A helical surface that mixes small side chains, exposed aromatic rings and charges of both signs poses an awkward chemical problem: a binder must cover the nonpolar patches without stranding the charged groups beside them. The surface here belongs to a DNA-binding GntR family transcriptional regulator from Hyphomicrobiales, and the binder is a 94-residue minibinder. Every structure described, and every gain, loss or tie, is a computational estimate rather than a measurement.

Target sequence: MDKTTDTGGEKDPRPLIEQIETDIYSGKLAPGMWLKQIDLEERYQCTRLTLRHALEQLQARKIVQRVPNRGYYVPSVDQAYANNVRAARAHVEKSIVDELITNITGESLARLSYLASVFSETLKTGTLPEQDEANLAFHRELLTACKNPVMIEIIWDLRRRVPLSAQRASNTPAELERSARDHFEMIECLRTRDADRLRVVTERHVGARPVQR

Starting binder sequence: MEKFKKKEKEIEKDDSEFRIYESKDGKIITIIIRLLNLLFPLVYYEDDDTYFFIIFIDKEKFDKLSEKDKEEVKKAFEEAIELAIEYREEIKKK

The two are predicted to dock like this:
Amino acid sequence: MDKTTDTGGEKDPRPLIEQIETDIYSGKLAPGMWLKQIDLEERYQCTRLTLRHALEQLQARKIVQRVPNRGYYVPSVDQAYANNVRAARAHVEKSIVDELITNITGESLARLSYLASVFSETLKTGTLPEQDEANLAFHRELLTACKNPVMIEIIWDLRRRVPLSAQRASNTPAELERSARDHFEMIECLRTRDADRLRVVTERHVGARPVQR
Amino acid sequence: MEKFKKKEKEIEKDDSEFRIYESKDGKIITIIIRLLNLLFPLVYYEDDDTYFFIIFIDKEKFDKLSEKDKEEVKKAFEEAIELAIEYREEIKKK
């Protein structure tokens, strides 16, 4: 009785703690969400004991918070922390600008133009998941011009620390339209090889925000 | 700052809708074809007095279309190519 892999529903091979932590930072387990044990057992295809151990470890690391007799929840994203992450992102993403300009191709510029246009379309008629996918696709294509895989990993790690979906809940329509225009301005900077302007647009696009409002 | 402006123009032809995005100097023109509840992008790219078109097709979704619907998509791309060329020529006259 060994039908381990022919169903296509393979379990994620990563440790459960890593899976949960990644889902918290990606926003699949949203800030403020209560983590119902039955739901997570189904979601991660794990035993009650294994899940409890993972939640205890995550709680010890302050990634989730336990409330006696209530269970576990994902703490809200601290705005000061989010601002610090965005400031770090701005520094790191600006640091690769010269490499992007050096390596960008006409084919990649055309693909970036398509992806920027699709993102603009999703603001008009798309769902939030479609908007997220289009934005990620744009930045994924942009980073193909960076040949340092360690730098790419650092950038994506920083991006995952402030989920786009959670951040977008606070963005005004004008700020979303600005983000769409930033994509086109980045393309122009790449095409004209304007590194100074690309750094300015990159920092603006990442946008460290004041704590409130 | 008017470095790069999104430009939108809706054109309806044969149950398709075309939306145009262009770079400031018109050397990159993207036409989004909305047809059959799908998006079919075409990019005109000009560099050093040469140009090319790039077509982006989601193979999985396209393969599910009937042969009649596939032909409609091909016609829409042909129209988009003509539109991009006309649009580029208008920009050059400015």

Each round makes replacements in the current lead, initially the starting binder. Residues numbered above 100 belong to the target, and all others to the binder.

The first round replaces K with R at position 6 and Y with E at position 21, and predicted recognition of the target is far poorer than in the current lead. Y21 had lain against S117, S120, E121 and F184, hydrogen bonding to E121, while K6 paired with E177. The variant cannot be placed reliably, but exchanging that ring for an acid beside E121 is probably costlier than the conservative change at position 6.

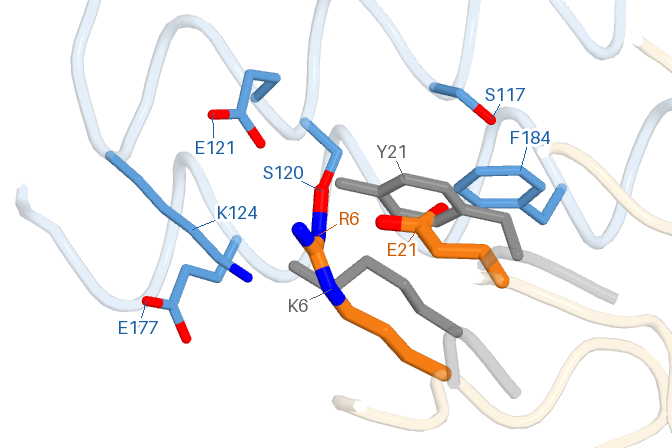
Y21E and K6R near target S117, S120, E121, K124, E177 and F184, with old side chains gray, new ones orange and target residues blue. Throughout, dashed lines are the polar contacts of just the one model drawn; the text counts only contacts that most of the models share.

With L to I at position 39 and I to V at position 54, the variant is predicted to perform on par with the current lead. V54 still rests on A110, and position 39 loses only a glancing contact with E121. The lead stands.

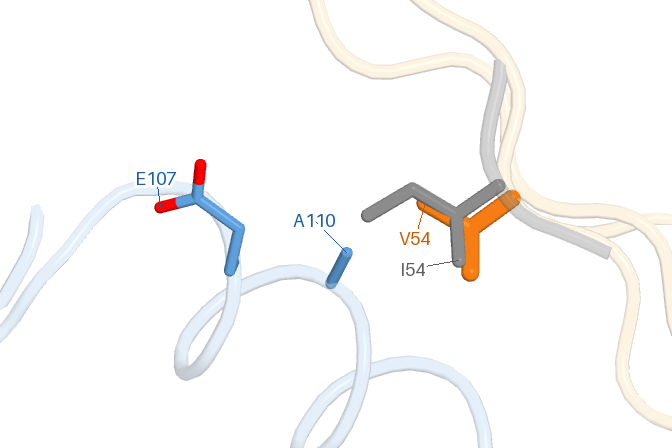
I54V beside target E107 and A110.

The next replacements are K to D at position 3, F to H at 4, T to V at 30 and Y to L at 45. Together they weaken the predicted association. The original residues met E185 (K3), F184 and E188 (F4), S117 (T30), and G106 and L109 (Y45). The variant's position is too uncertain to show which disturbance matters.

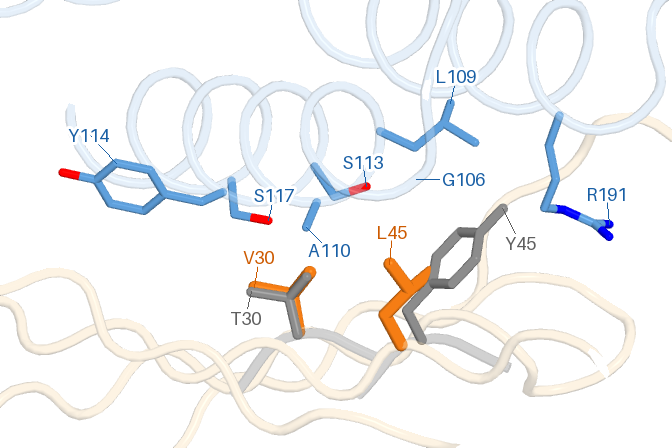
Y45L and T30V near target G106, L109, A110, S113, Y114, S117 and R191.

The binder bearing K to H at position 6, T to Y at 30, Y to T at 45 and I to K at 54 is expected to stick far worse than the current lead. No dependable arrangement emerges. A bulky ring may crowd S117, where T30 sat, and lysine brings charge to the nonpolar contact with A110, but neither effect is isolated.

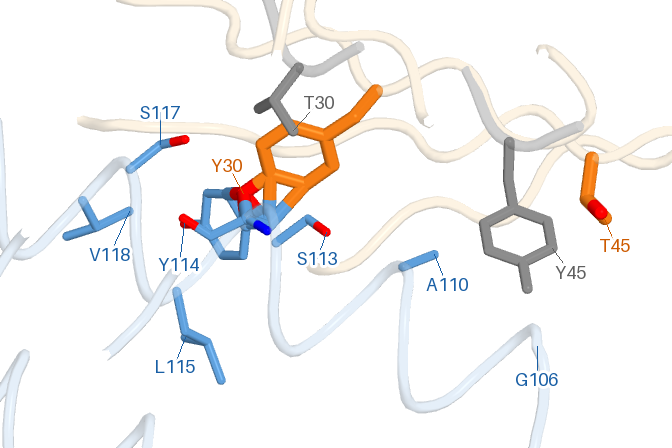
T30Y and Y45T near target G106, A110, S113, Y114, L115, S117 and V118.

With E to I at position 8, R to S at 19, Y to L at 21 and F to L at 77, the modelled binder ends up binding far worse. The replacements remove the salt bridges from E8 to K124 and from R19 to E121, along with the ring and hydroxyl of Y21; F77 had no stable target contact. The complex is poorly defined, plausibly because so much polar anchoring disappears at once.

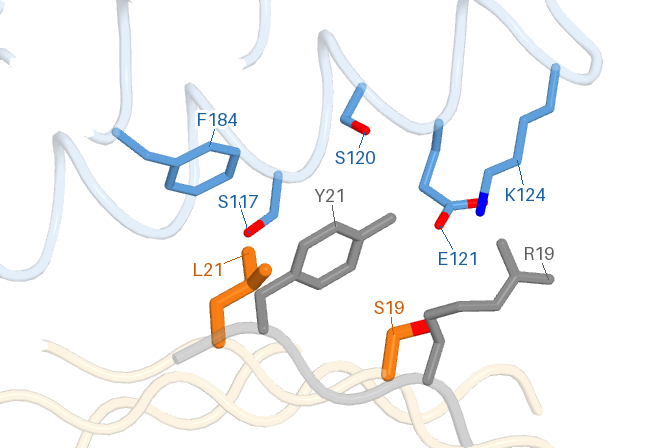
Y21L and R19S near target S117, S120, E121, K124 and F184.

Following K to F at position 5 and I to Q at both 54 and 55, the target is predicted to be bound worse than by the current lead. Only I54 had a lasting target contact, with A110, and the variant has no trustworthy placement. The cause could lie at that contact or within the binder itself.

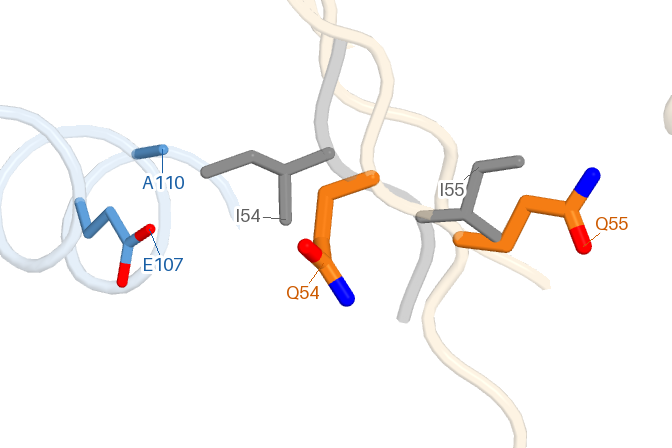
I54Q and I55Q near target E107 and A110.

In the variant with F to Y at position 4, E to M at 8 and I to L at 32, predicted recognition improves. On the third strand, I32 met S117 and E121, whereas L32 meets S117 and V118, and T30 now reaches Y114. Positions 4 and 8 give up their contacts with F184, E188 and K124. A better nonpolar fit at V118 may outweigh those losses, although leucine is not tested alone. This variant becomes the current lead.

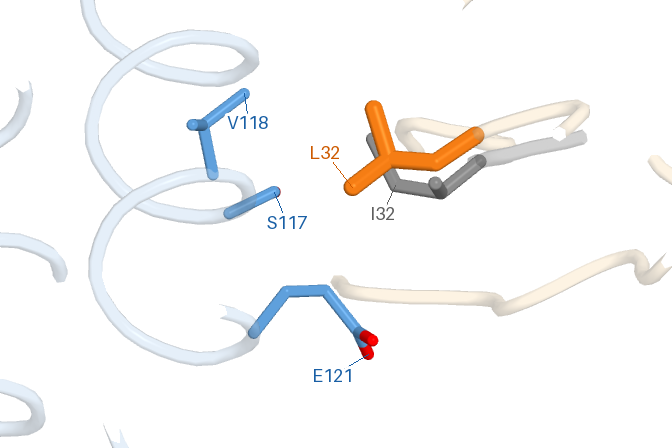
I32L against target S117, V118 and E121.

A variant combining E to Q at position 22, K to E at 24, Y to L at 45 and F to Y at 52 performs better than the current lead in the prediction. L45 keeps G106 but releases L109, Y52 begins to graze G106, and Q22 stays at the margin of F184. E24 even brings like charge near E188, so the contacts do not readily explain the gain. All four replacements are carried forward, including L45, which earlier belonged to a losing set.

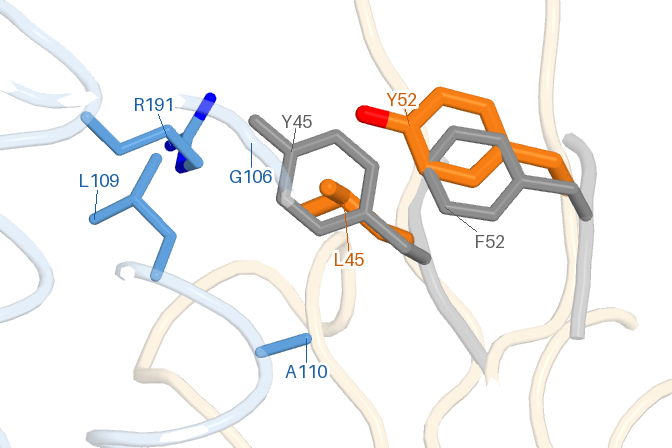
Y45L and F52Y near target G106, L109, A110 and R191.

Changing R to N at position 19, E to D at 24, L to G at 39 and I to V at 54 greatly weakens the predicted association. N19 and V54 retain E121 and A110, and D24 withdraws from E188. G39 loses light contacts with Y114 and V118, and T30 leaves S117, though L32 gains Y114. These shifts seem small for such a drop; glycine may also loosen the fourth strand.

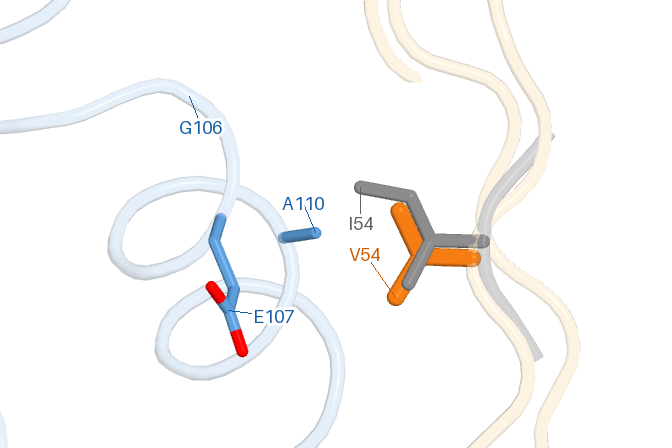
I54V near target G106, E107 and A110.

The binder carrying R to E at position 34, I to F at 54 and F to N at 56 is predicted to stick about as well as the current lead, and is not retained. It settles differently, with F54 spreading over G106, E107 and A110, while N56 abandons the hold of F56 on A110, R111 and Y114. Position 34 slips from E121, and T30 from S117. One ring apparently compensates for the other.

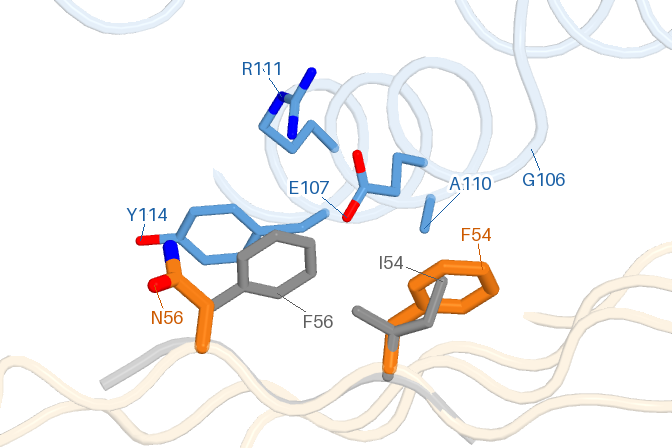
I54F and F56N near target G106, E107, A110, R111 and Y114.

With P to G at position 41 and D to E at 48, the binder ends up with better computed binding. G41 only brushes Y114, which proline had pressed against, and the binder shifts. The backbone of L39 now hydrogen bonds to Y114, L39 rests on V118, and L32 gains Y114, while T30 eases off S117 and F56 leaves A110. E48, longer than the aspartate it replaces, reaches the backbone of G106 with a hydrogen bond. Removing proline may let the strand settle around Y114, but the two replacements share the credit, and both enter the current lead.

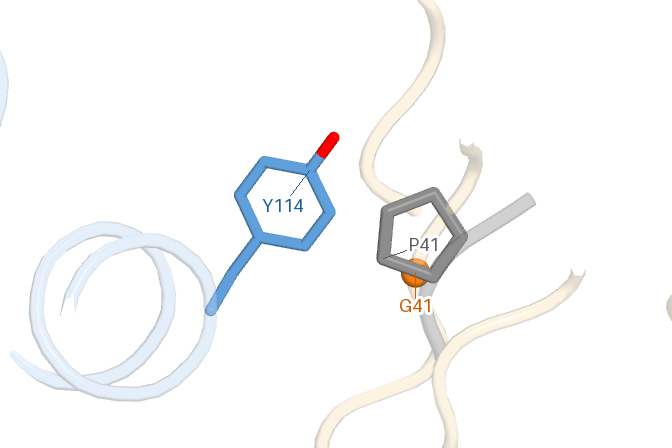
P41G beside target Y114.

After L to V at position 32 and I to Q at 54, the target is expected to be bound as well as by the current lead. Leucine spanned Y114, S117, V118 and E121, whereas the shorter valine just skims S117 and E121. Q54 preserves the contacts that I54 now makes with R111 and Y114, and V43 gains Y114, perhaps offsetting the loss. The lead is unchanged.

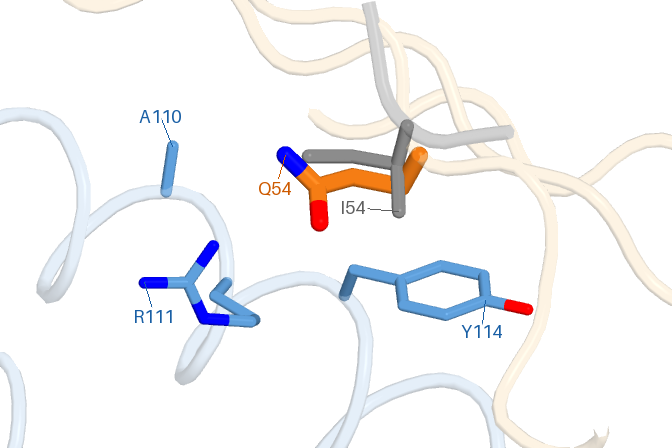
I54Q near target A110, R111 and Y114.

For M to A at position 8, R to Q at 19, S to T at 23 and F to A at 40, predicted recognition equals that of the current lead, which stays. M8, which has come to rest on F184, loses that contact as alanine, and Q19 forfeits the salt bridge to E121. The binder moves, breaking the links from L39 to Y114 and from D47 to R191. In apparent compensation, T23 meets I187 and E188, Y21 trades E121 for a hydrogen bond to K124, and the backbone of E24 bonds to E188.

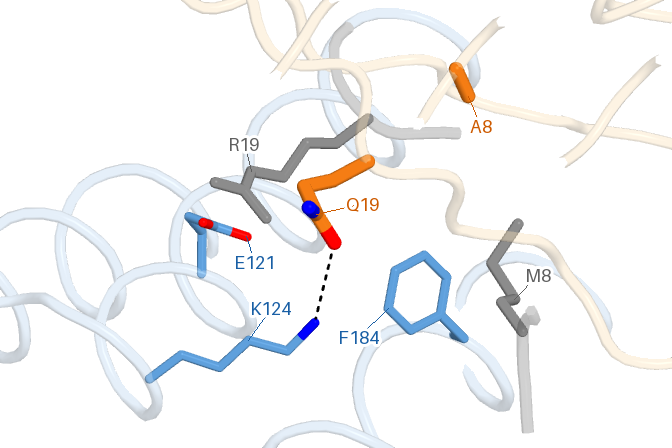
R19Q and M8A near target E121, K124 and F184.

The variant with D to L at position 25, T to E at 30, L to I at 32 and I to V at 54 is predicted to perform far worse than the current lead. It cannot be positioned with any assurance. L25 removes a salt bridge to R191, and E30 introduces a charge where threonine fitted lightly against S113, Y114 and S117. Both are plausible liabilities, and I32 may also forgo the reach of leucine.

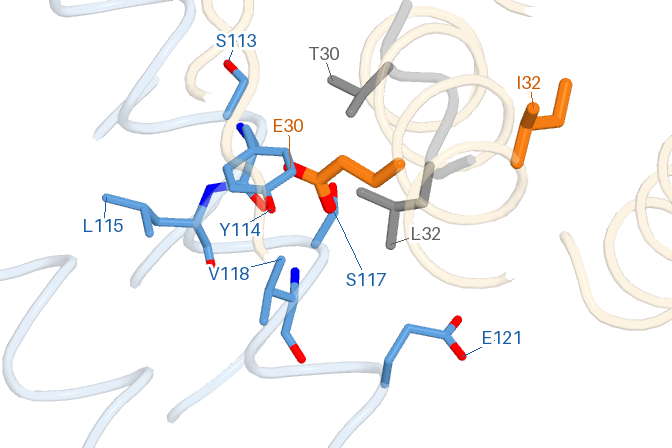
L32I and T30E, with the variant laid onto the earlier design's pose, near target S113, Y114, L115, S117, V118 and E121.

Relative to the current lead, K to E at position 27 and F to W at 40 weaken the predicted association. E27 turns a like-charge encounter with R191 into a salt bridge, while W40 remains peripheral to Y114. However, the binder shifts, and D47 loses R191, L39 its hydrogen bond to Y114, and Y21 its close fit on E121. New contacts, including a bridge from R34 to E121, apparently fail to repay these losses.

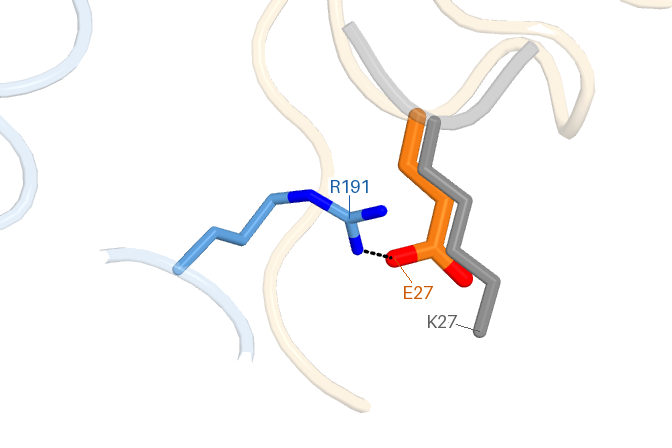
K27E beside target R191.

The binder bearing Y to E at position 21, L to M at 32, F to L at 40 and Y to R at 52 is modelled as sticking worse than the current lead. E21 retains only F184, M32 and R19 lose their fit against E121, and L40 leaves Y114. R52 forms a salt bridge with E107 in place of the tyrosine's broad cover of G106, E107 and A110. Losing two aromatic surfaces probably outweighs the new ion pair.

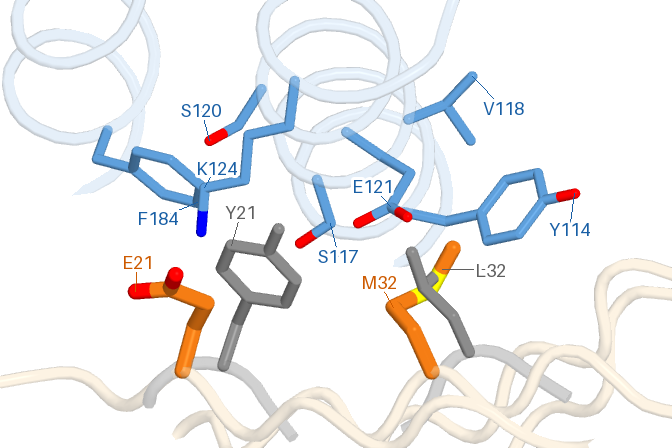
L32M and Y21E near target Y114, S117, V118, S120, E121, K124 and F184.

With K to E at position 5 and S to K at 23, the binder ends up binding far worse in the prediction. Position 5 stays clear of the target, while K23 leans on F184 where serine had grazed E188. The binder moves, T30 gains S113 and S117, and R34 pairs with E121, but the links from R19 to E121, L39 to Y114 and D47 to R191 are lost. The long lysine may force this rearrangement, since the smaller threonine was tolerated here.

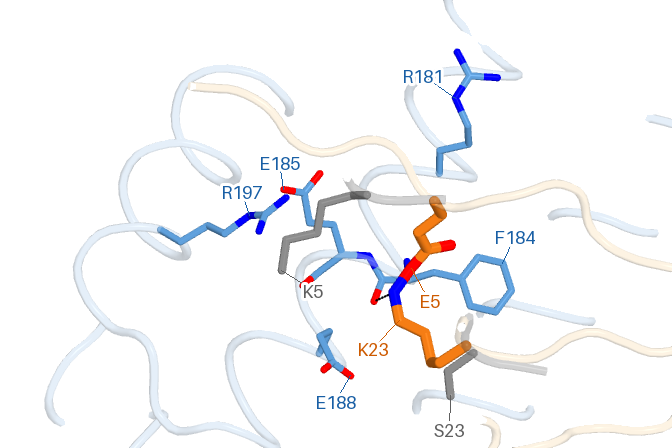
K5E and S23K near target R181, F184, E185, E188 and R197.

The best design overall is the lead established in the eleventh round. It carries Y4, M8, Q22, E24, L32, G41, L45, E48 and Y52, and is predicted to bind far better than the starting binder, through a confidently modelled interface.

Final binder sequence: MEKYKKKMKEIEKDDSEFRIYQSEDGKIITILIRLLNLLFGLVYLEDEDTYYFIIFIDKEKFDKLSEKDKEEVKKAFEEAIELAIEYREEIKKK

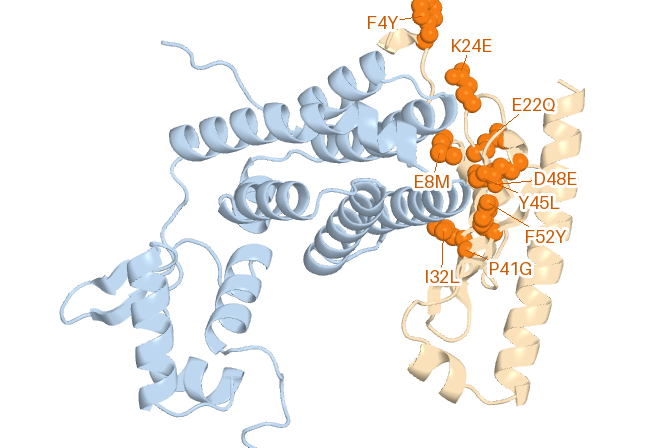
The whole final complex, with the target pale blue, the binder pale orange and side chains that differ from the start as orange spheres.

The predictions favor a binder that lays its strands across the target's helices, with nonpolar contacts in the middle and polar links at the edges. Tyrosine at position 21 covers S117, S120 and F184 and hydrogen bonds to E121; every set that replaces it fares worse. Leucine at 32 and 39 suits Y114 and V118, although valine at 32 can be accommodated. Glycine at 41 accompanies a backbone hydrogen bond from L39 to Y114, and glutamate at 48 reaches the backbone of G106. V43, L45 and Y52 cover the small residues G106 and A110, while position 54 is more permissive, accepting isoleucine, valine, phenylalanine or glutamine in suitable company. Acids at 25 and 47 pair with R191, and R19 with E121, though that last bridge can be traded away.

The predictions argue against an acid at 21, bulk or charge at 30, glycine at 39 and lysine at 23, with the caution that each is seen only alongside other replacements. They also disfavor gaining a salt bridge at the price of an aromatic contact or of the established fit around Y114 and R191.